# Mutating a minibinder against a CheY-like receiver

The target is a CheY-like receiver from Gammaproteobacteria, a type of domain used in bacterial two-component signalling. Its binding site spans a helical surface and neighbouring loops, and the binder is a 65-residue miniprotein.

Target sequence: MTLLLIVEDNDMNADMLTRRLRRKGYEIALACDGGEAVTMAQECRPALILMDLSLPVMDGYEATRRIKESGRCDAPIIALTAHALSEDRDKALAAGCDDYETKPVNFPRLLEKIERFLAAS

Starting binder: NRRLRPFEPAYRALRRFLKALRARLERERARNERRNSRAWEAANSAAQIVTYQAFYVEETLEAMQ

Here is the predicted structure of the unmutated complex.
Amino acid sequence: MTLLLIVEDNDMNADMLTRRLRRKGYEIALACDGGEAVTMAQECRPALILMDLSLPVMDGYEATRRIKESGRCDAPIIALTAHALSEDRDKALAAGCDDYETKPVNFPRLLEKIERFLAAS
Amino acid sequence: NRRLRPFEPAYRALRRFLKALRARLERERARNERRNSRAWEAANSAAQIVTYQAFYVEETLEAMQ
Repeated sequence: MTLLLIVEDNDMNADMLTRRLRRKGYEIALACDGGEAVTMAQECRPALILMDLSLPVMDGYEATRRIKESGRCDAPIIALTAHALSEDRDKALAAGCDDYETKPVNFPRLLEKIERFLAAS
Repeated sequence: NRRLRPFEPAYRALRRFLKALRARLERERARNERRNSRAWEAANSAAQIVTYQAFYVEETLEAMQ
């Protein structure tokens, strides 16, 4: 069973994503802030990470940078952002995100991206 | 959930309404991005709540099948 890490501090968003992805056969780990995300990425070694960029304490940009720089987790990271401007996309990619989706999430499109990254592994 | 079946048309109408409302809130959020942070925050918060409500309604409709 493929493990996905969801990093999201909003309980409603986390619940929706978790339930939808579990119905597709994925195992889910949940982190509620950037620090937790860094720790869990290294300990659980998920196959893919969904990273909310607007996290408390340590934002998703910094969490992404630390995960990618650690060398302990090679998982693709798909950013989740409420901001649609091209500069936000560029910032996410510069931090090391492999792709992005805007919130509220278009689930079929997100699932297609997840499947594509997992197939390339 | 046979007890909920008489309400299926109402749930379908609610699903349509919530989808339209989310689209309107997303447009309002986009209109205010980087220009009026209070209006952006309000639209963003409302859009997230409406999205969760729509998910719940969809789960309820699926349970009627």

On the target, helices supply Met12, Asn13, Asp15, Met16, Arg19, Arg20, Arg23, Glu87 and Asp88 to the site, while loops supply Asn10, Ala82, His83, Leu85, Lys103 and Pro104.

Every structure and binding outcome here is a computed estimate, presumably reasonable but never measured. Each mutant is made from and compared with the parent sequence, meaning the best design so far.

## 1. Glu26 to Ile, Thr51 to Phe, Tyr52 to Gly

The binder's Glu26 and Thr51 rest against target Pro104, and Thr51 also meets Met16. Binder Tyr52 lies across Met12, Asp15 and Met16, hydrogen-bonding to Asp15. Is this mutant an improvement or a regression?

Result: A large regression in predicted binding. No reliable bound structure emerges. Losing the tyrosine ring is a plausible cause, but the mutations cannot be judged separately.

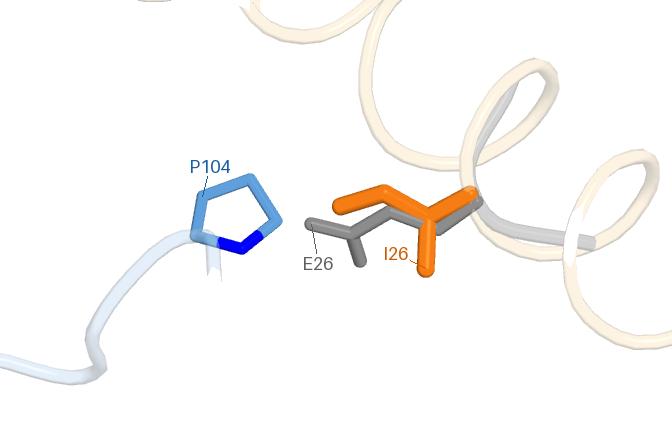
Glu26 to Ile is overlaid on the parent's pose near target Pro104, with the old side chain gray, the new one orange and the target blue. Each close-up shows one of several predicted models, with close polar atoms joined by dashes; the discussion ignores those that don't recur across predictions.

## 2. Glu33 to Arg

Glu33, in the binder's loop, hydrogen-bonds to target His83 and leans on His83 and Leu85, close to the similarly charged Asp88. What is the consequence for binding?

Result: Greatly reduced predicted binding. The binder cannot be placed with confidence. Although arginine might seem a better neighbour for Asp88, it cannot accept a hydrogen bond as glutamate can, which may matter more.

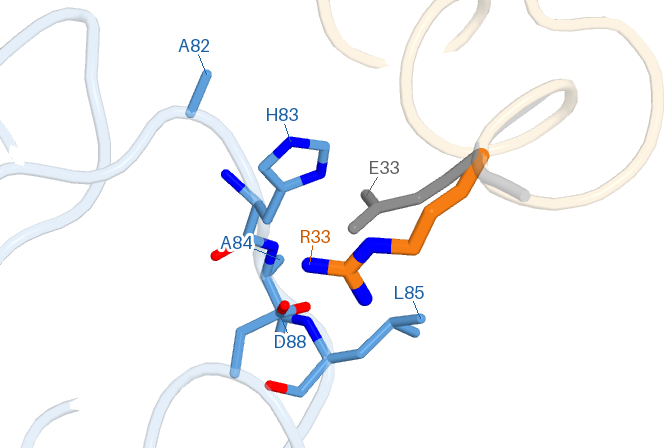
Glu33 to Arg is overlaid on the parent's pose beside target His83, Leu85 and Asp88.

## 3. Glu59 to Lys

Glu59, on binder helix 2, forms salt bridges with target Arg19 and Arg23. What does lysine do to affinity?

Result: It lowers predicted affinity sharply. The binding arrangement becomes uncertain, probably because a positive charge now faces the arginines and attraction turns to repulsion.

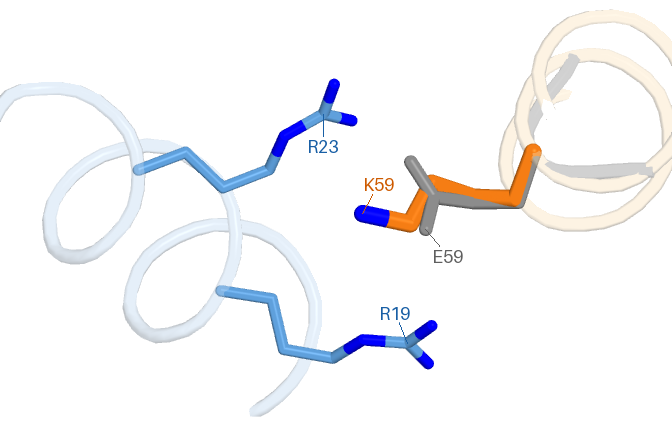
Glu59 to Lys is overlaid on the parent's pose beside target Arg19 and Arg23.

## 4. Glu59 to Tyr

The same binder glutamate, paired with target Arg19 and Arg23, becomes a neutral aromatic residue. Gain, loss or wash?

Result: A predicted loss. Tyr59 lies against Arg23 without the salt bridges, and binder Glu33 stops packing against target His83. Tyrosine costs less than lysine, suggesting that avoiding repulsion helps but does not replace an acid.

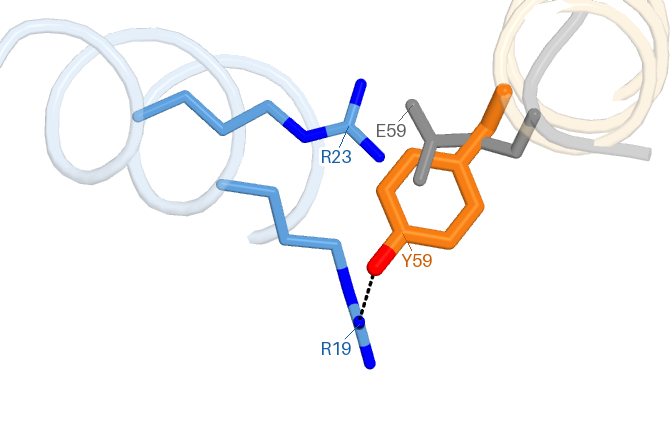
Glu59 to Tyr is shown with target Arg19 and Arg23.

## 5. Glu26 to Asp, Gln48 to Phe, Phe55 to Leu

On the binder, Glu26 touches target Pro104, Gln48 hydrogen-bonds to Asn10 and Asn13, and Phe55 covers Met16, Arg19 and Arg20. Does binding improve or regress?

Result: It is predicted to regress. There is no dependable pose to inspect. Phenylalanine cannot make glutamine's hydrogen bonds, and the other replacements are smaller than the originals, so any of them could contribute.

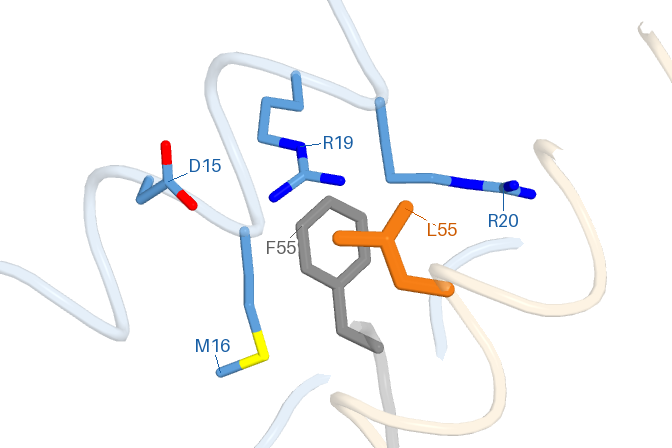
Phe55 to Leu is shown with target Met16, Arg19 and Arg20.

## 6. Glu26 to Leu, Tyr52 to Phe, Phe55 to Leu

Binder Glu26 meets target Pro104, while the binder's Tyr52 and Phe55 flank target Met16, with the tyrosine hydrogen-bonded to Asp15. How does binding respond?

Result: Predicted binding is reduced. The complex is too uncertain to read contacts from. Removing the tyrosine hydroxyl and the ring at position 55 may weaken the hold on the target helix, though neither mutation is isolated.

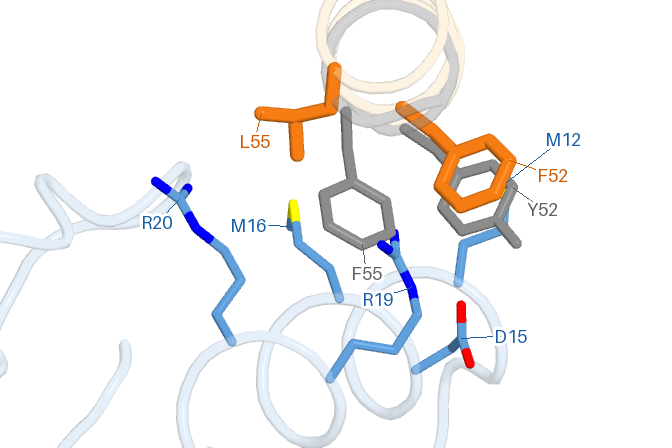
Tyr52 to Phe and Phe55 to Leu are shown with target Met12, Asp15, Met16, Arg19 and Arg20.

## 7. Arg34 to Met

Arg34, in the binder's loop, rests on target Leu85 and forms a salt bridge with Asp88. What happens to affinity?

Result: Computed affinity falls. No clear pose is found. Methionine keeps a long, flexible side chain, so the missing positive charge is the likely problem.

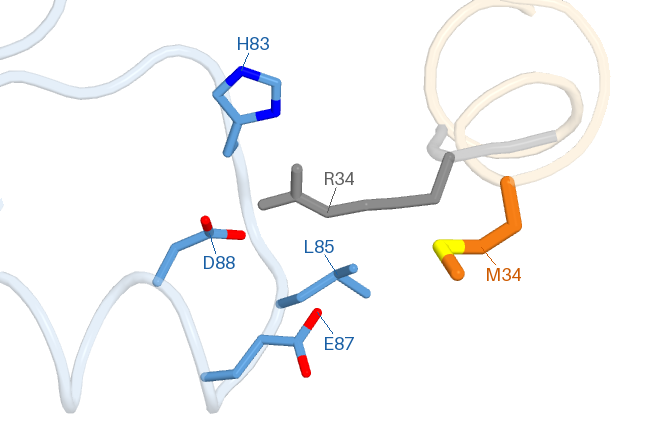
Arg34 to Met is overlaid on the parent's pose near target Leu85, Glu87 and Asp88.

## 8. Arg34 to Phe

An aromatic ring now replaces the binder arginine that meets target Leu85 and Asp88. Is that a gain, a loss or a wash?

Result: A large predicted loss. The binder's placement is again unreliable. Phenylalanine lacks the charge, as methionine does, and its rigid ring may also be harder to accommodate.

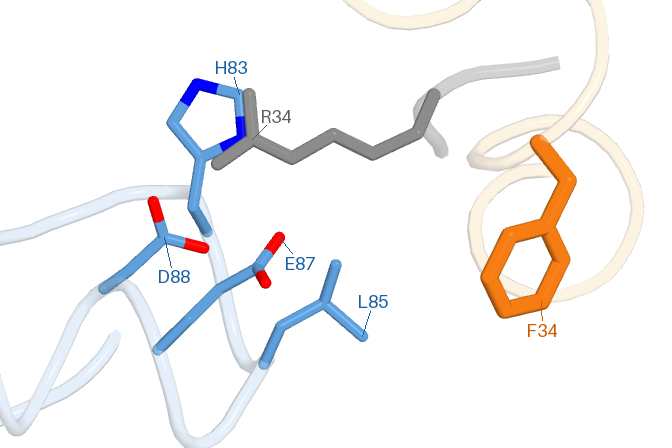
Arg34 to Phe is overlaid on the parent's pose near target Leu85, Glu87 and Asp88.

## 9. Asn1 to Pro, Glu33 to Tyr, Ser37 to Pro

Binder Asn1 and Ser37, the latter in helix 2, have no lasting target contact, whereas Glu33 engages target His83 and Leu85. Is this a step forward or back from the parent sequence?

Result: A step back in predicted binding. The mutant yields no trustworthy complex. Tyrosine may disturb the His83 interaction, or proline may reshape the backbone near the loop.

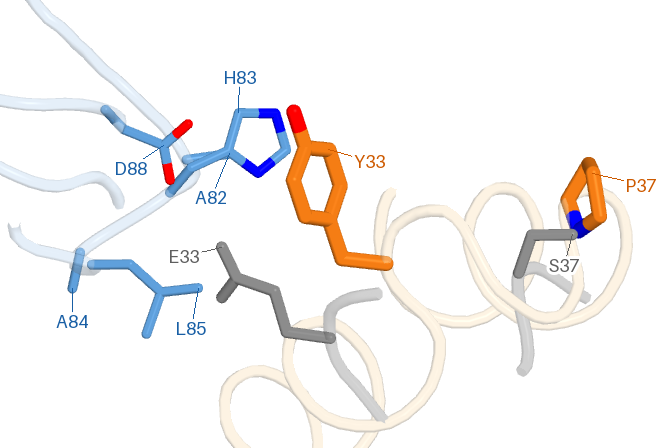
Glu33 to Tyr and Ser37 to Pro are shown with target His83, Leu85 and Asp88.

## 10. Arg22 to Ile

Arg22, on binder helix 1, lies against target Pro104. What follows for binding when it becomes isoleucine?

Result: Enhanced predicted binding, and this mutant becomes the parent sequence. Ile22 makes no consistent target contact, and binder Glu33 stops packing against His83 while keeping its hydrogen bond. The contacts do not explain the gain.

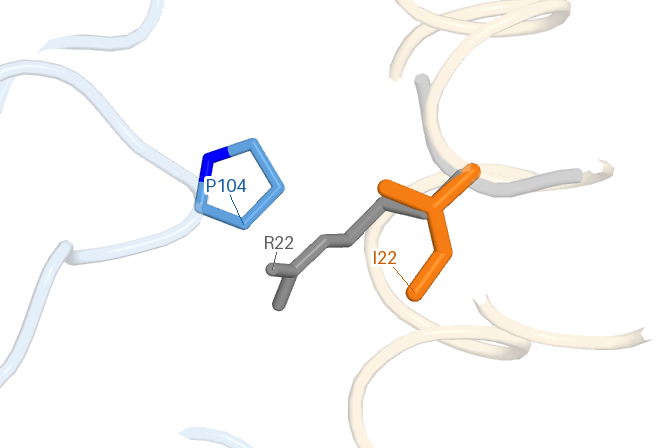
Arg22 to Ile is shown with target Pro104.

## 11. Ala47 to Ile

Ala47, on binder helix 2, only grazes target Pro104. What does isoleucine do to affinity?

Result: It raises predicted affinity and is carried forward. Ile47 now sits against Pro104. The larger hydrophobic side chain probably fills space beside the nonpolar proline ring that alanine leaves open.

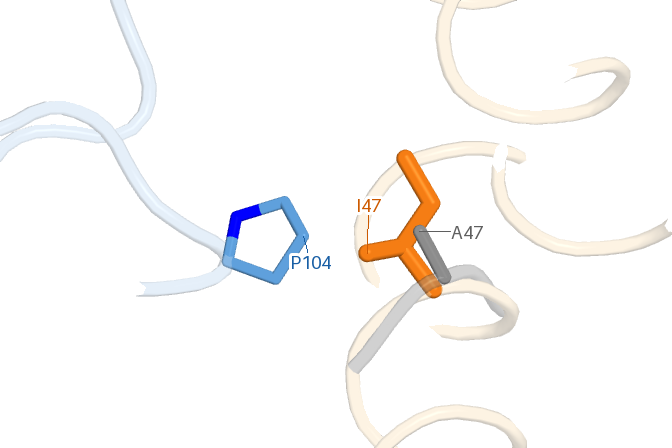
Ala47 to Ile is shown with target Pro104.

## 12. Asn44 to Phe

Asn44, on binder helix 2, just brushes target Ala82. Gain, loss or wash?

Result: A large predicted loss. No convincing pose remains. The ring may be too bulky here, since a light contact need not mean there is room to grow.

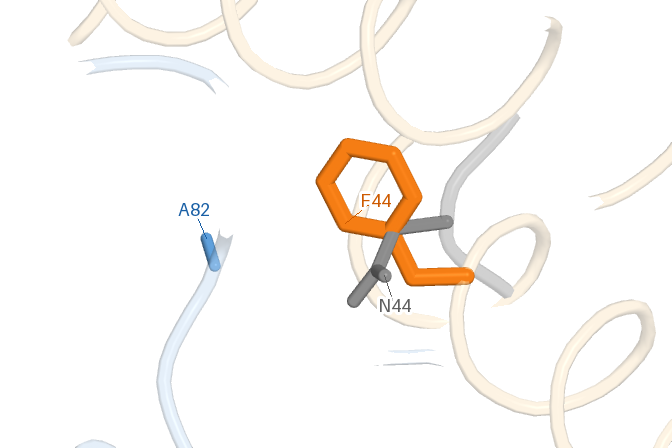
Asn44 to Phe is shown with target Ala82.

## 13. Glu26 to Val, Ile49 to Thr, Tyr56 to Leu

Binder Glu26 contacts target Pro104, binder Ile49 contacts Met12, and binder Tyr56 has no regular partner on the target. Improvement or regression?

Result: A predicted improvement, and all three mutations enter the parent sequence. Val26 stays against Pro104, while Thr49 and Leu56 only skim Met12 and Arg19, respectively. Binder Gln48 loses its hydrogen bond to Asn10. Valine may suit the proline better than a charged residue does, but the credit belongs to the set.

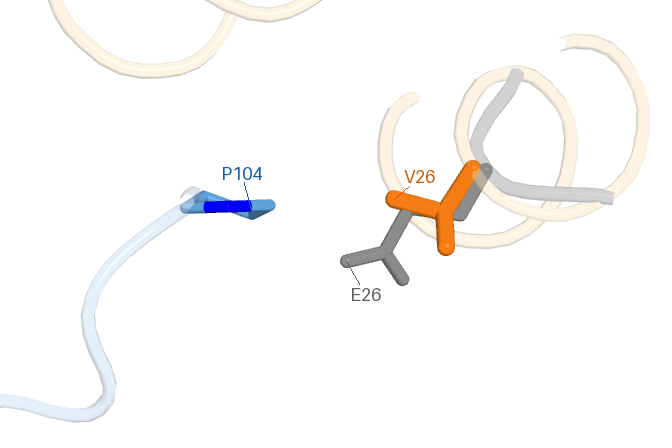
Glu26 to Val is shown with target Pro104.

## 14. Glu33 to Gln, Trp40 to Gln, Glu59 to Gln

On the binder, Glu33 engages target His83 and Leu85, Trp40 covers Ala82 and His83, and Glu59 pairs with Arg19 and Arg23. How is binding affected?

Result: Predicted binding is greatly reduced. The binder has no well-defined placement. Neutralising the acids and removing a broad ring probably weakens several parts of the interface together.

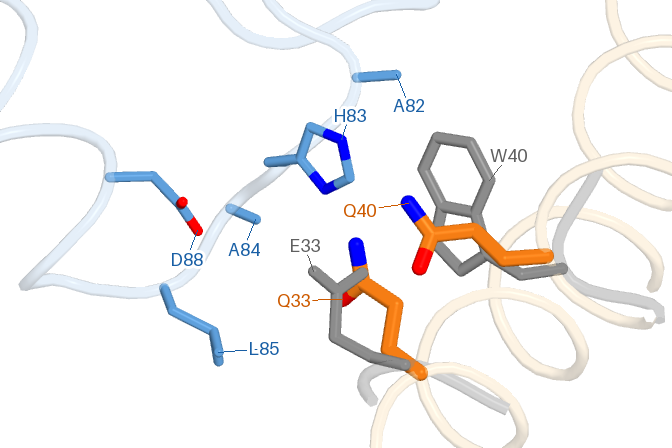
Glu33 to Gln and Trp40 to Gln are overlaid on the parent's pose near target Ala82, His83 and Leu85.

## 15. Ile47 to Met

Binder Ile47 rests on target Pro104. What does the unbranched methionine do to affinity?

Result: Nothing meaningful; predicted affinity holds steady, and the parent sequence keeps isoleucine. Met47 reaches target Lys103 as well as Pro104. Either hydrophobic side chain seems adequate, and the added contact brings no evident benefit.

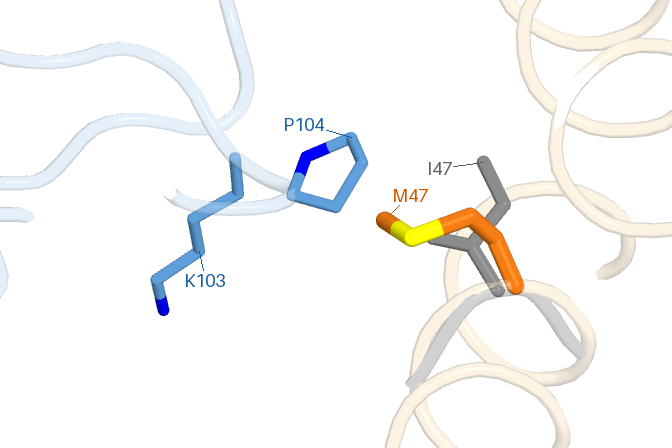
Ile47 to Met is shown with target Lys103 and Pro104.

## 16. Ile22 to Lys, Trp40 to His, Gln48 to Met

In the parent sequence, Ile22 grazes target Pro104, Trp40 lies over Ala82 and His83, and Gln48 hydrogen-bonds to Asn13. Does the mutant gain, lose or break even?

Result: It loses predicted affinity. Lys22 meets Pro104, His40 retains only His83, and Met48 touches target Asn10 without the Asn13 hydrogen bond. Binder Glu33 packs against His83 again. The smaller ring and lost hydrogen bond may outweigh the new contacts, though their shares are unknown.

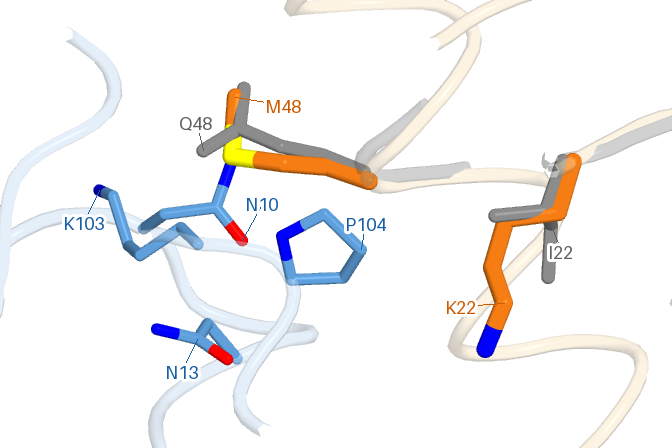
Gln48 to Met and Ile22 to Lys are shown with target Asn10, Asn13, Lys103 and Pro104.

## 17. Ile47 to His

Binder Ile47, lying against target Pro104, gives way to an imidazole ring. Is this an improvement or a regression?

Result: A predicted regression. His47 still contacts Pro104, so contact alone does not explain it. The polar ring probably matches this surface less well than isoleucine or methionine.

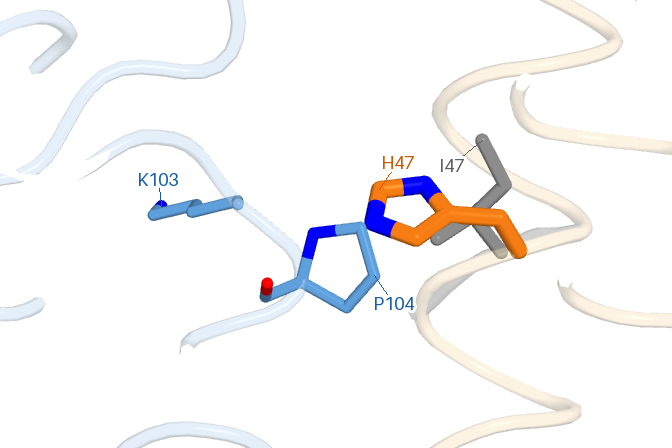
Ile47 to His is shown with target Lys103 and Pro104.

## 18. Arg29 to Gly

Arg29, on binder helix 1, leans on target Ala82 and hydrogen-bonds to the backbone of Lys103. What is the consequence for binding?

Result: Reduced predicted binding. Gly29 keeps no stable target contact, although binder Gln48 regains its hydrogen bond to Asn10. Losing the arginine's contacts is the likely cost, and glycine may also loosen the helix.

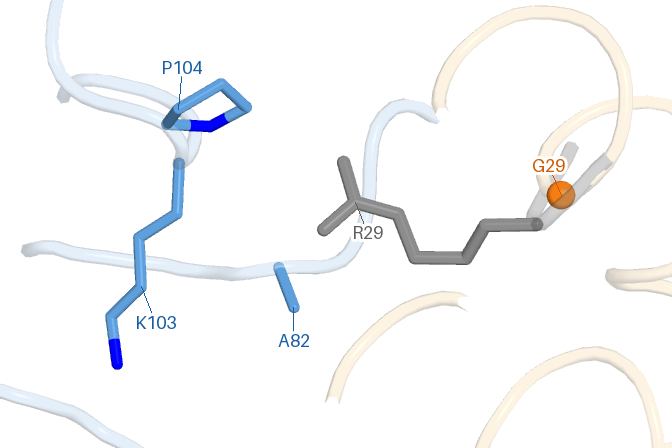
Arg29 to Gly is shown with target Ala82, Lys103 and Pro104.

## What this target wants from a binder

The best design is mutant 13, which is predicted to bind far better than the start. It carries Arg22 to Ile, Glu26 to Val, Ala47 to Ile, Ile49 to Thr and Tyr56 to Leu.

Final binder: NRRLRPFEPAYRALRRFLKALIARLVRERARNERRNSRAWEAANSAIQTVTYQAFLVEETLEAMQ

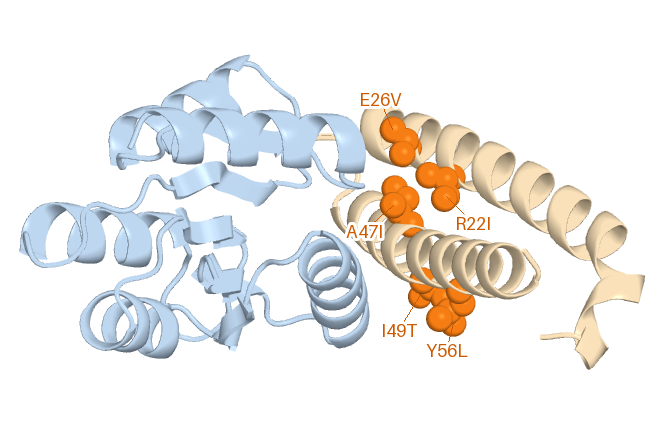
The final complex shows the target in pale blue and the binder in pale orange, with side chains that differ from the start as orange spheres.

Around target Pro104, the predictions favor hydrophobic binder residues: isoleucine or methionine at 47, isoleucine over arginine at 22, and valine at 26, though valine appears only in combination.

Along the target helix, they favor an acid at binder position 59 facing Arg19 and Arg23, with binder Glu62 also pairing with Arg23. The binder's Thr51, Tyr52 and Phe55 surround target Met16, while Tyr52 and Gln48 hydrogen-bond to Asp15 and Asn13, respectively. Of these positions, only 59 is tested alone.

Near target Ala82, His83 and Leu85, the predictions favor keeping binder Arg29, Glu33 and Arg34 and, on less direct evidence, Trp40. Arg29 also reaches the Lys103 backbone, and Arg34 pairs with target Glu87 in the final model instead of Asp88.

On the binder, the predictions argue against positive charge at 33 or 59, uncharged replacements at 34 or 59, a bulky ring at 44, histidine at 47 and glycine at 29.